One glutamate gives this site its character: an acid on a target helix whose neighbors include greasy leucines and isoleucines. A binder here has to cover a largely oily surface and still answer that negative charge. The target is a Fic family protein from a Chitinophagaceae bacterium, possibly one domain of it.

Target sequence: MSSERTRIIQNLIQLNESIHYLSPGLTSLNRYKYKLKLTTVKRDKNLLQILLFKTIHSVTVVNRFNRLEVAKNCFLTERSDVLEGLHILQPLIQLSQTETATTARELLWDIEDHGLLNEPFTITQLKKILQQRRATIKTRLYLLLESGHAVRVGGNRKTGYLYKIVKLLS

Starting binder, 69 residues: MTEEEWKFLMSLMKFVAVFEDLNDEERKLKIEVFEKQVKKFSDKDFFDRMGITLKIVEKVLKELKEAVK

This is the structural model for those sequences.
């Protein structure tokens, strides 16, 4: 089992290296690296981490004509490239497979980007900060509640329920 | 690399990533699909520039085929 999994991971690395061989001198800047740190202590963690970053790089390079060139032959990785890489590798990393779960991850990253990871918040605060429709935020937040990434920590219908992020992407 | 070439490689990567979760019938059917796709591309300009990539794809498919009972 572990040797077959290691072989599968190495096969995926080799497939990414074929893409990189065909695009020599092309690089990418992935500003999401710190959000993608795997937390498992399993023996194959380092290989999975390498595979994830190589796969995201491949997605960025393939889409380079629709990416910002931040330096000569260096292309800025977009959030969609990260989500596609995670989608490809999802069976190995055990992340959700649905488009709805993908959009819930976008909310989680937006919350982090606005400094709300360690403080309770309301849907009204998120609507104001993110300038998104309340219904969209509510649907995505409830997916985070169902997945255990967020919890309701207080409030009521009159003052607005309070939520808090308690688990990050793994 | 063309969009068709990337879509082929991404589809193959998705199959390899899920291989352990498939039963033998599903594995056999998917391998046959990819083998036909490789043959389709074997005589086109696609593989003239990707000679190393073709060998890697064929090696991966051979290893997966050997893993099917």

The glutamate is target E84, one helical turn from I88. Nearby, target I19, L22, V59 and V62 add more grease, while E4, R5, R7 and N11 make another stretch more polar. The binder faces all this mainly with its helices 1 and 3. Structures and outcomes alike are computed, not measured: each effect comes from comparing how favorably a predictive model rates the interfaces. Each candidate below changes the template, meaning the best design so far.

What does a larger, aromatic side chain do in the middle of binder helix 3, as V57Y? The candidate is less likely to bind, by the model, and the template stays. V57 only grazes target L15, and the model finds no reliable placement for Y57. The added bulk may be hard to accommodate here.

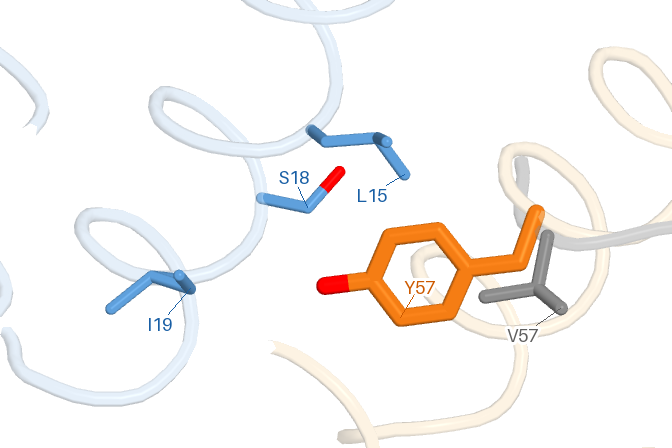
V57Y in close-up, with the old side chain gray, the new one orange and target residues L15, S18 and I19 blue. These views use one predicted model apiece and draw its polar contacts as dashes; the text follows the consensus of the predictions, so the two can differ.

Near the start of binder helix 1, how does one aromatic residue compare with another, in W6Y? This replacement is predicted to bind better, and it joins the template. W6 covers target I19, S58, V59 and V62; Y6 keeps only V62, and binder M10 lets go of I88. The contacts do not explain the gain, since they shrink.

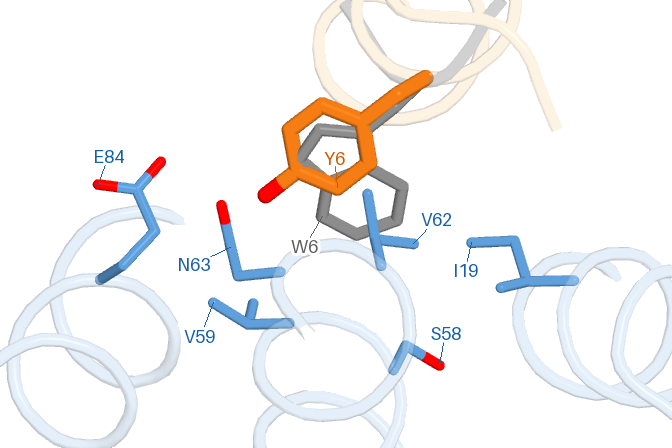
W6Y in close-up, with target residues I19, S58, V59, V62, N63 and E84.

What if three places change together: the first residue, helix 1 and the end of helix 3, as M1I/K14L/L64S? Computed binding drops sharply, so the template is unchanged. Before, M1 covers target I19 and L22, K14 pairs its charge with E84 while lying against I88, and L64 lightly meets R7 and N11. None of the three new side chains is placed with confidence. Losing the charge pair may contribute, but this candidate cannot divide the blame.

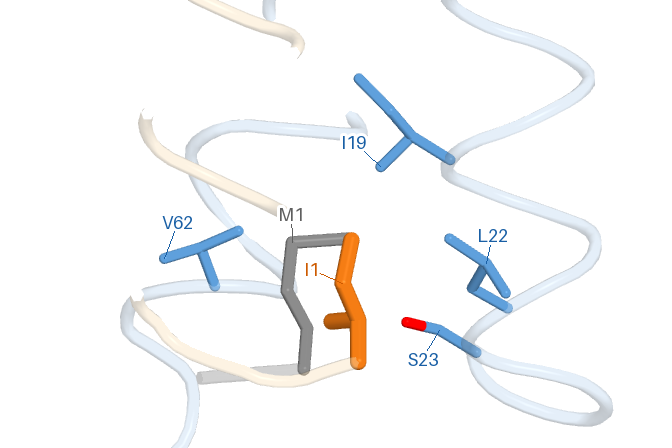
The M1I replacement in close-up, with target residues I19, L22, S23 and V62.

Does reversing a charge on helix 3 matter, as in K59E? Hardly: computed binding is about level, and the template is kept. K59 makes only slight contact with target Q14, and E59 makes no lasting one. A side chain so little engaged probably has little to lose.

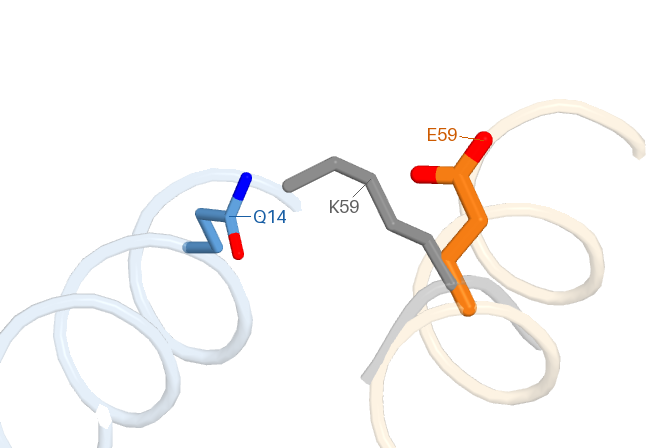
K59E in close-up, with target residue Q14.

And if K14 on helix 1 is replaced alone, by a greasy residue of similar reach, K14L? This is expected to hurt, and the template keeps its lysine. L14 still packs against target I88, but the salt bridge to E84 is gone. Because the greasy contact survives, the missing positive charge is the likely reason.

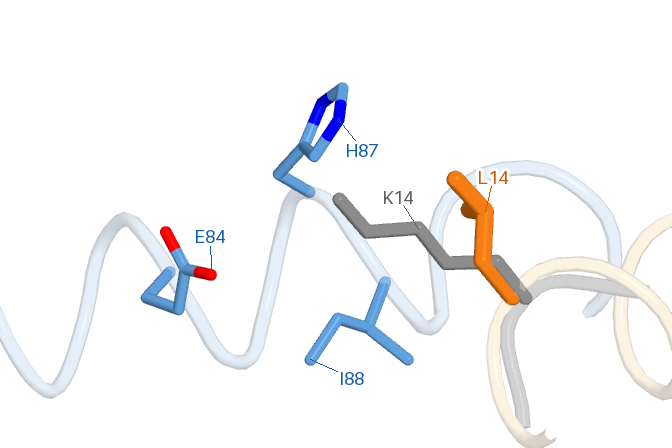
K14L in close-up, with target residues E84, H87 and I88.

On helix 3, what follows from the pair M50I/K59F? The candidate is predicted to bind worse and is set aside. M50 packs against target L22, whereas I50 has no stable partner on the target; F59 touches N11 and Q14 only lightly. The lost contact with L22 is a plausible cause, though the pair does not isolate it.

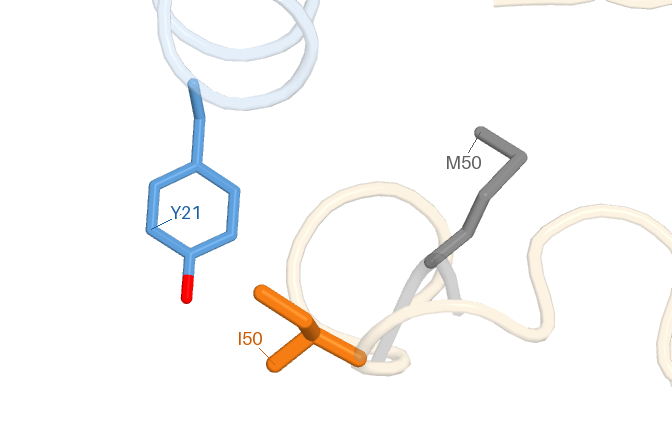
The M50I replacement in close-up, with the old binder laid onto the new pose and target residue Y21 shown.

What about L12F/E20D/R49I, two replacements on helix 1 and one on helix 3? By the model this is much less likely to bind, and the template stands. L12 packs on target L15. E20 lies against E4, R5 and I8, its side chain hydrogen-bonded to the backbone of R5 despite the like charge of E4 nearby. R49 just reaches L22. All three new side chains are left without a trustworthy position, so the contacts cannot say which one matters most.

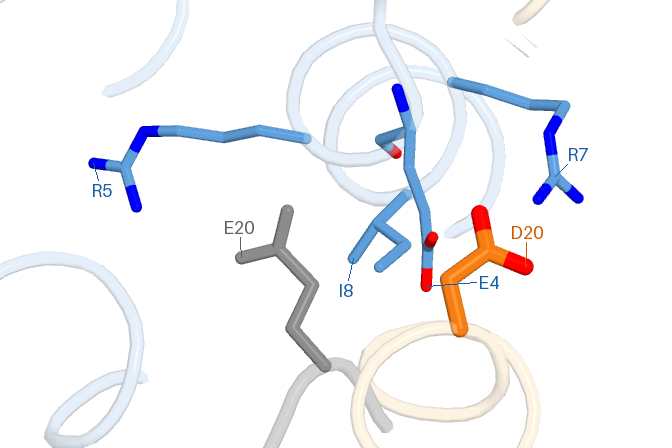
The E20D replacement in close-up, laid onto the earlier design's pose, with target residues E4, R5, R7 and I8.

Can the acid at the end of helix 1 give way to a large aromatic, E20W? Computed binding goes down, and E20 remains. W20 still packs on target E4 and I8, but the R5 contact and its hydrogen bond vanish. Binder F19 loses E4 and I8, and binder R27 loses its salt bridge with E4. The bulk of tryptophan probably disturbs its neighborhood.

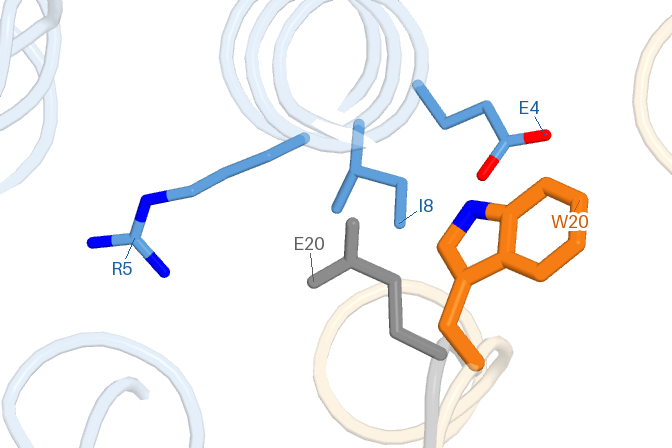
E20W in close-up, with target residues E4, R5 and I8.

In the loop before helix 1, what does T2H do? It is predicted to bind far better, and the template now carries H2. T2 has no lasting target contact; H2 packs on L22. Binder Y6 also gains L22 and a hydrogen bond to S23, and M13 gains T55, while M1 gives up I19 and L22 and F19 gives up E4. The larger, ring-bearing side chain probably helps by covering L22.

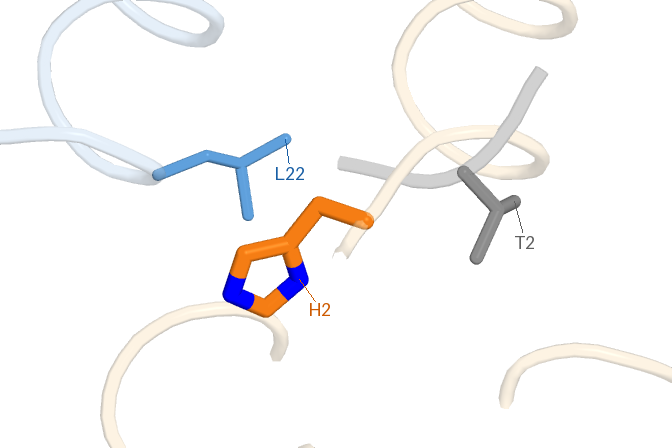
T2H in close-up, with target residue L22.

Late in helix 3, what if an acid becomes an aromatic, E63F? The candidate is less likely to bind, by the model, so E63 stays. Yet F63 packs on target R7, I8 and N11, where E63 only brushes R7 and N11. Elsewhere, binder R27 loses its salt bridge with E4 and R49 its contact with P24. A greasy ring may simply be a poor match for charged R7 and polar N11.

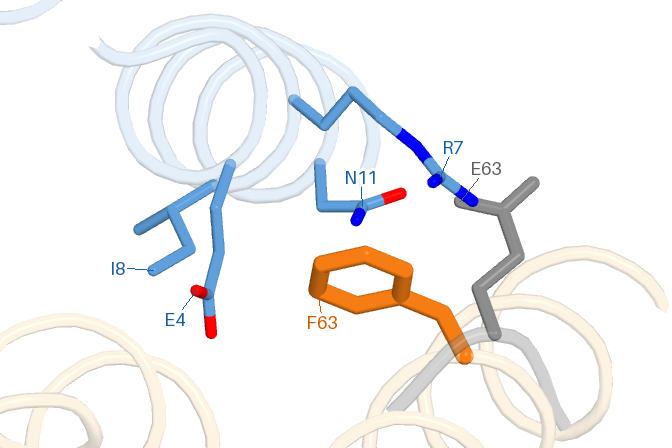
E63F in close-up, with target residues E4, R7, I8 and N11.

Helix 1 next takes two replacements at once, M10F/E20L: what is their joint effect? Computed binding goes up, and both enter the template. M10 packs on target V62 alone; F10 spans I19, S58, V59, V62 and I88. L20 packs on E4, R5 and I8, giving up the hydrogen bond to R5's backbone, and the salt bridge between binder R27 and E4 is lost. The broad ring's match to a greasy cluster is a likely help, but the two effects are not separated.

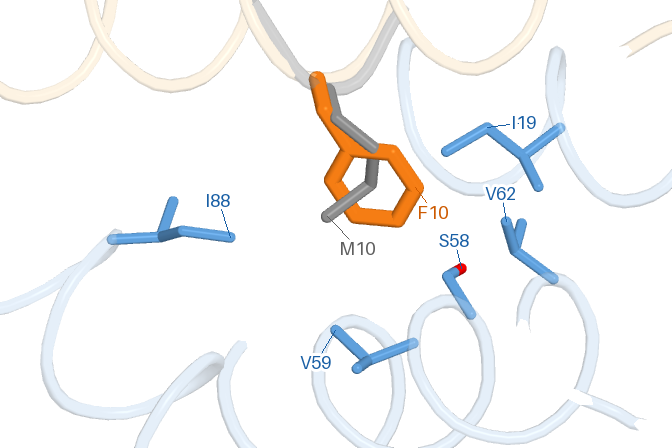
The M10F replacement in close-up, with target residues I19, S58, V59, V62 and I88.

How does helix 1 respond to K14H/A17I? This is expected to hurt badly, and the template is untouched. H14 has no stable target contact, so both the salt bridge to E84 and the packing on I88 disappear. I17 meanwhile reaches L12, I88, L89, P91 and L92, where A17 meets only P91. Several neighbors also shift their contacts. Losing the charge pair probably outweighs the added grease, although I17 may do harm of its own.

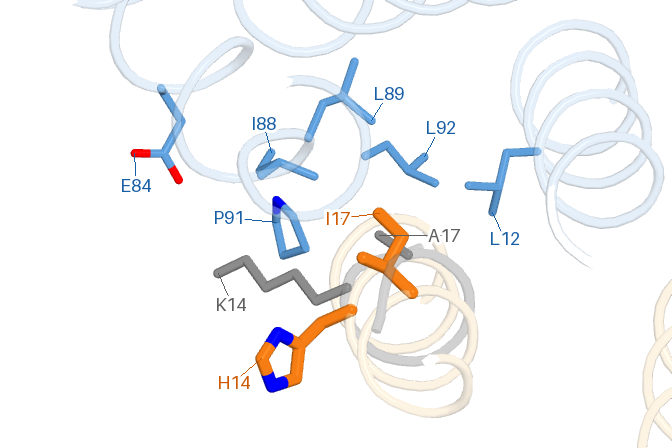
A17I and K14H in close-up, with target residues L12, E84, I88, L89, P91 and L92.

What comes of three modest changes in size and polarity, V18A on helix 1 with T53V/I56V on helix 3? Together they are predicted to bind better, and the template adopts all three. A18 only skims target P91, which V18 packs against. V53 loses T53's hydrogen bond to the backbone of S18 but keeps packing there and adds L22. V56 touches Q14 and S18 lightly and no longer meets Y21; binder L9 loses S18. The greasier V53 may help through L22, but the trio hides each share.

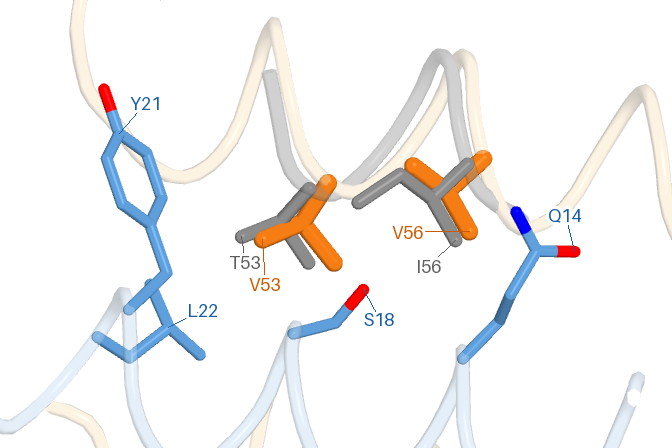
The T53V and I56V replacements in close-up, with target residues Q14, S18, Y21 and L22.

Can helix 3 do without a long, charged side chain, as in R49G? By the model, binding is roughly unchanged, and R49 is retained. Its side chain hydrogen-bonds to the backbone of target Y21 and packs on Y21 and P24; G49 merely touches Y21. Binder Y6 trades its hydrogen bond to S23 for one to the backbone of L22, V56 packs on Q14, and M50 loses L22. Small gains may offset the losses.

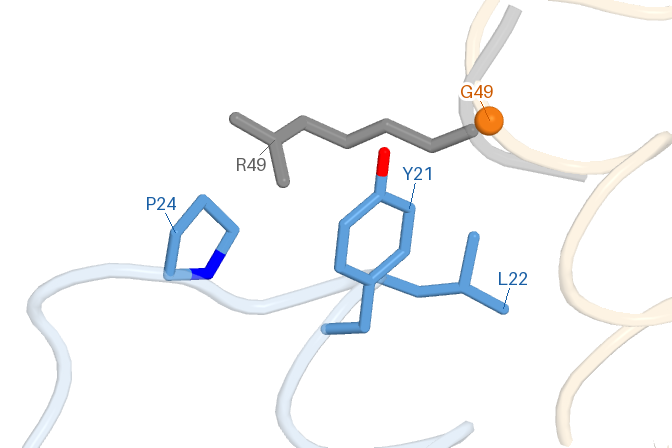
R49G in close-up, with target residues Y21, L22 and P24.

Does a shorter greasy residue on helix 1, paired with a charge on helix 3, work as L12V/L64K? Computed binding falls steeply, leaving the template as it was. L12 packs on target L15, and L64 lightly meets I8 and N11; neither replacement settles into a dependable position. Valine may be too short to fill leucine's place, but L64K could be equally at fault.

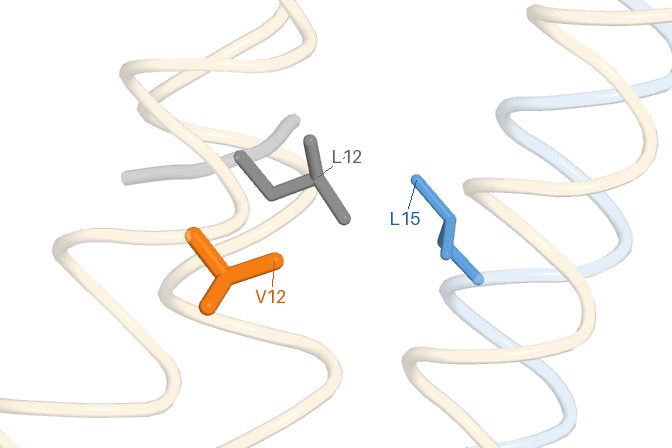
The L12V replacement in close-up, laid onto the earlier design's pose, with target residue L15.

Taken alone, how does L64 fare as an aromatic, L64Y? It is predicted to bind worse, and leucine stays. Y64 packs on target I8 and hydrogen-bonds to N11, and binder E63 even gains a salt bridge with R7. Against that, F19 loses I8 and R49 loses P24. The larger side chain may crowd out contacts that matter more.

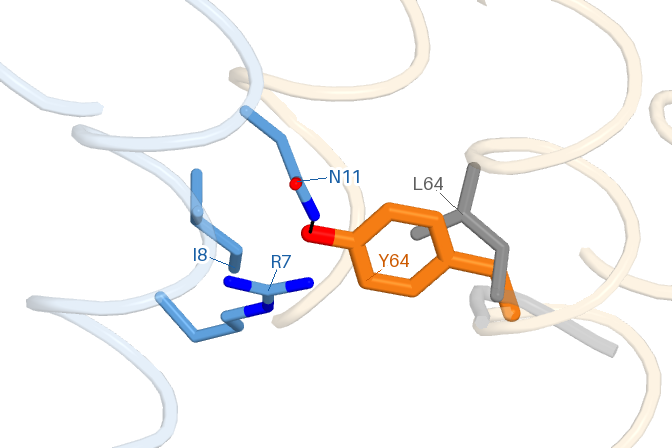
L64Y in close-up, with target residues R7, I8 and N11.

What if helix 1 gains a small hydroxyl and helix 3 swaps acid for base, A18S/E63K? Computed binding barely moves, and the template keeps A18 and E63. S18 skims target P91 just as A18 does. K63 lightly touches N11 and Q14, without E63's hydrogen bond to N11. Both positions seem to tolerate small or polar changes, at least in combination.

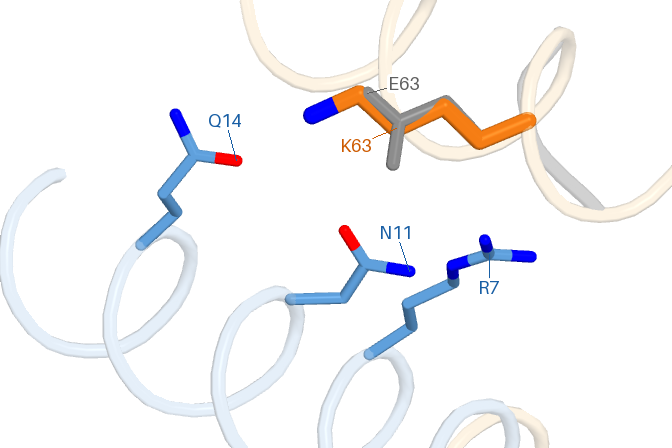
The E63K replacement in close-up, with target residues R7, N11 and Q14.

The overall best is therefore the template carrying T2H, W6Y, M10F, E20L, V18A, T53V and I56V, predicted to bind far better than the starting design.

Final sequence: MHEEEYKFLFSLMKFVAAFLDLNDEERKLKIEVFEKQVKKFSDKDFFDRMGIVLKVVEKVLKELKEAVK

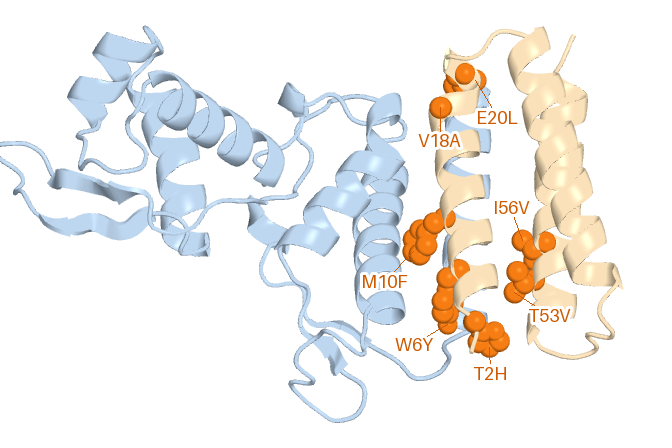
The whole final complex, with the target pale blue, the binder pale orange and the side chains that differ from the start shown as orange spheres.

What do the predictions favor against this target? First, a positive charge at binder position 14 to answer E84: leucine alone there is expected to hurt, even while holding I88. Next, aromatic residues at 6 and 10 facing the greasy ground around I19, V59 and V62, with tyrosine favored over tryptophan at 6. The support for F10 comes only alongside E20L. Histidine at 2 brings a large predicted gain, though its contact with L22 is not among the confident ones in the final design.

Leucine at 12, against L15, looks worth keeping; both candidates that change it fare far worse, but never on its account alone. M50 and V53 offer grease to L22, again with evidence from combined edits. At 20, leucine is favored in company with F10, while tryptophan is not. Position 63 accepts an acid or a base better than a phenyl ring, and 64 favors leucine over tyrosine.

Positions 49 and 59 have room for change, as R49G and K59E show. What to avoid is bulk at 57, loss of the charge at 14 and, more tentatively, a larger residue at 17. Above all, more contact is not automatically better: E63F and L64Y both add contacts at their own positions, and both are predicted to bind worse.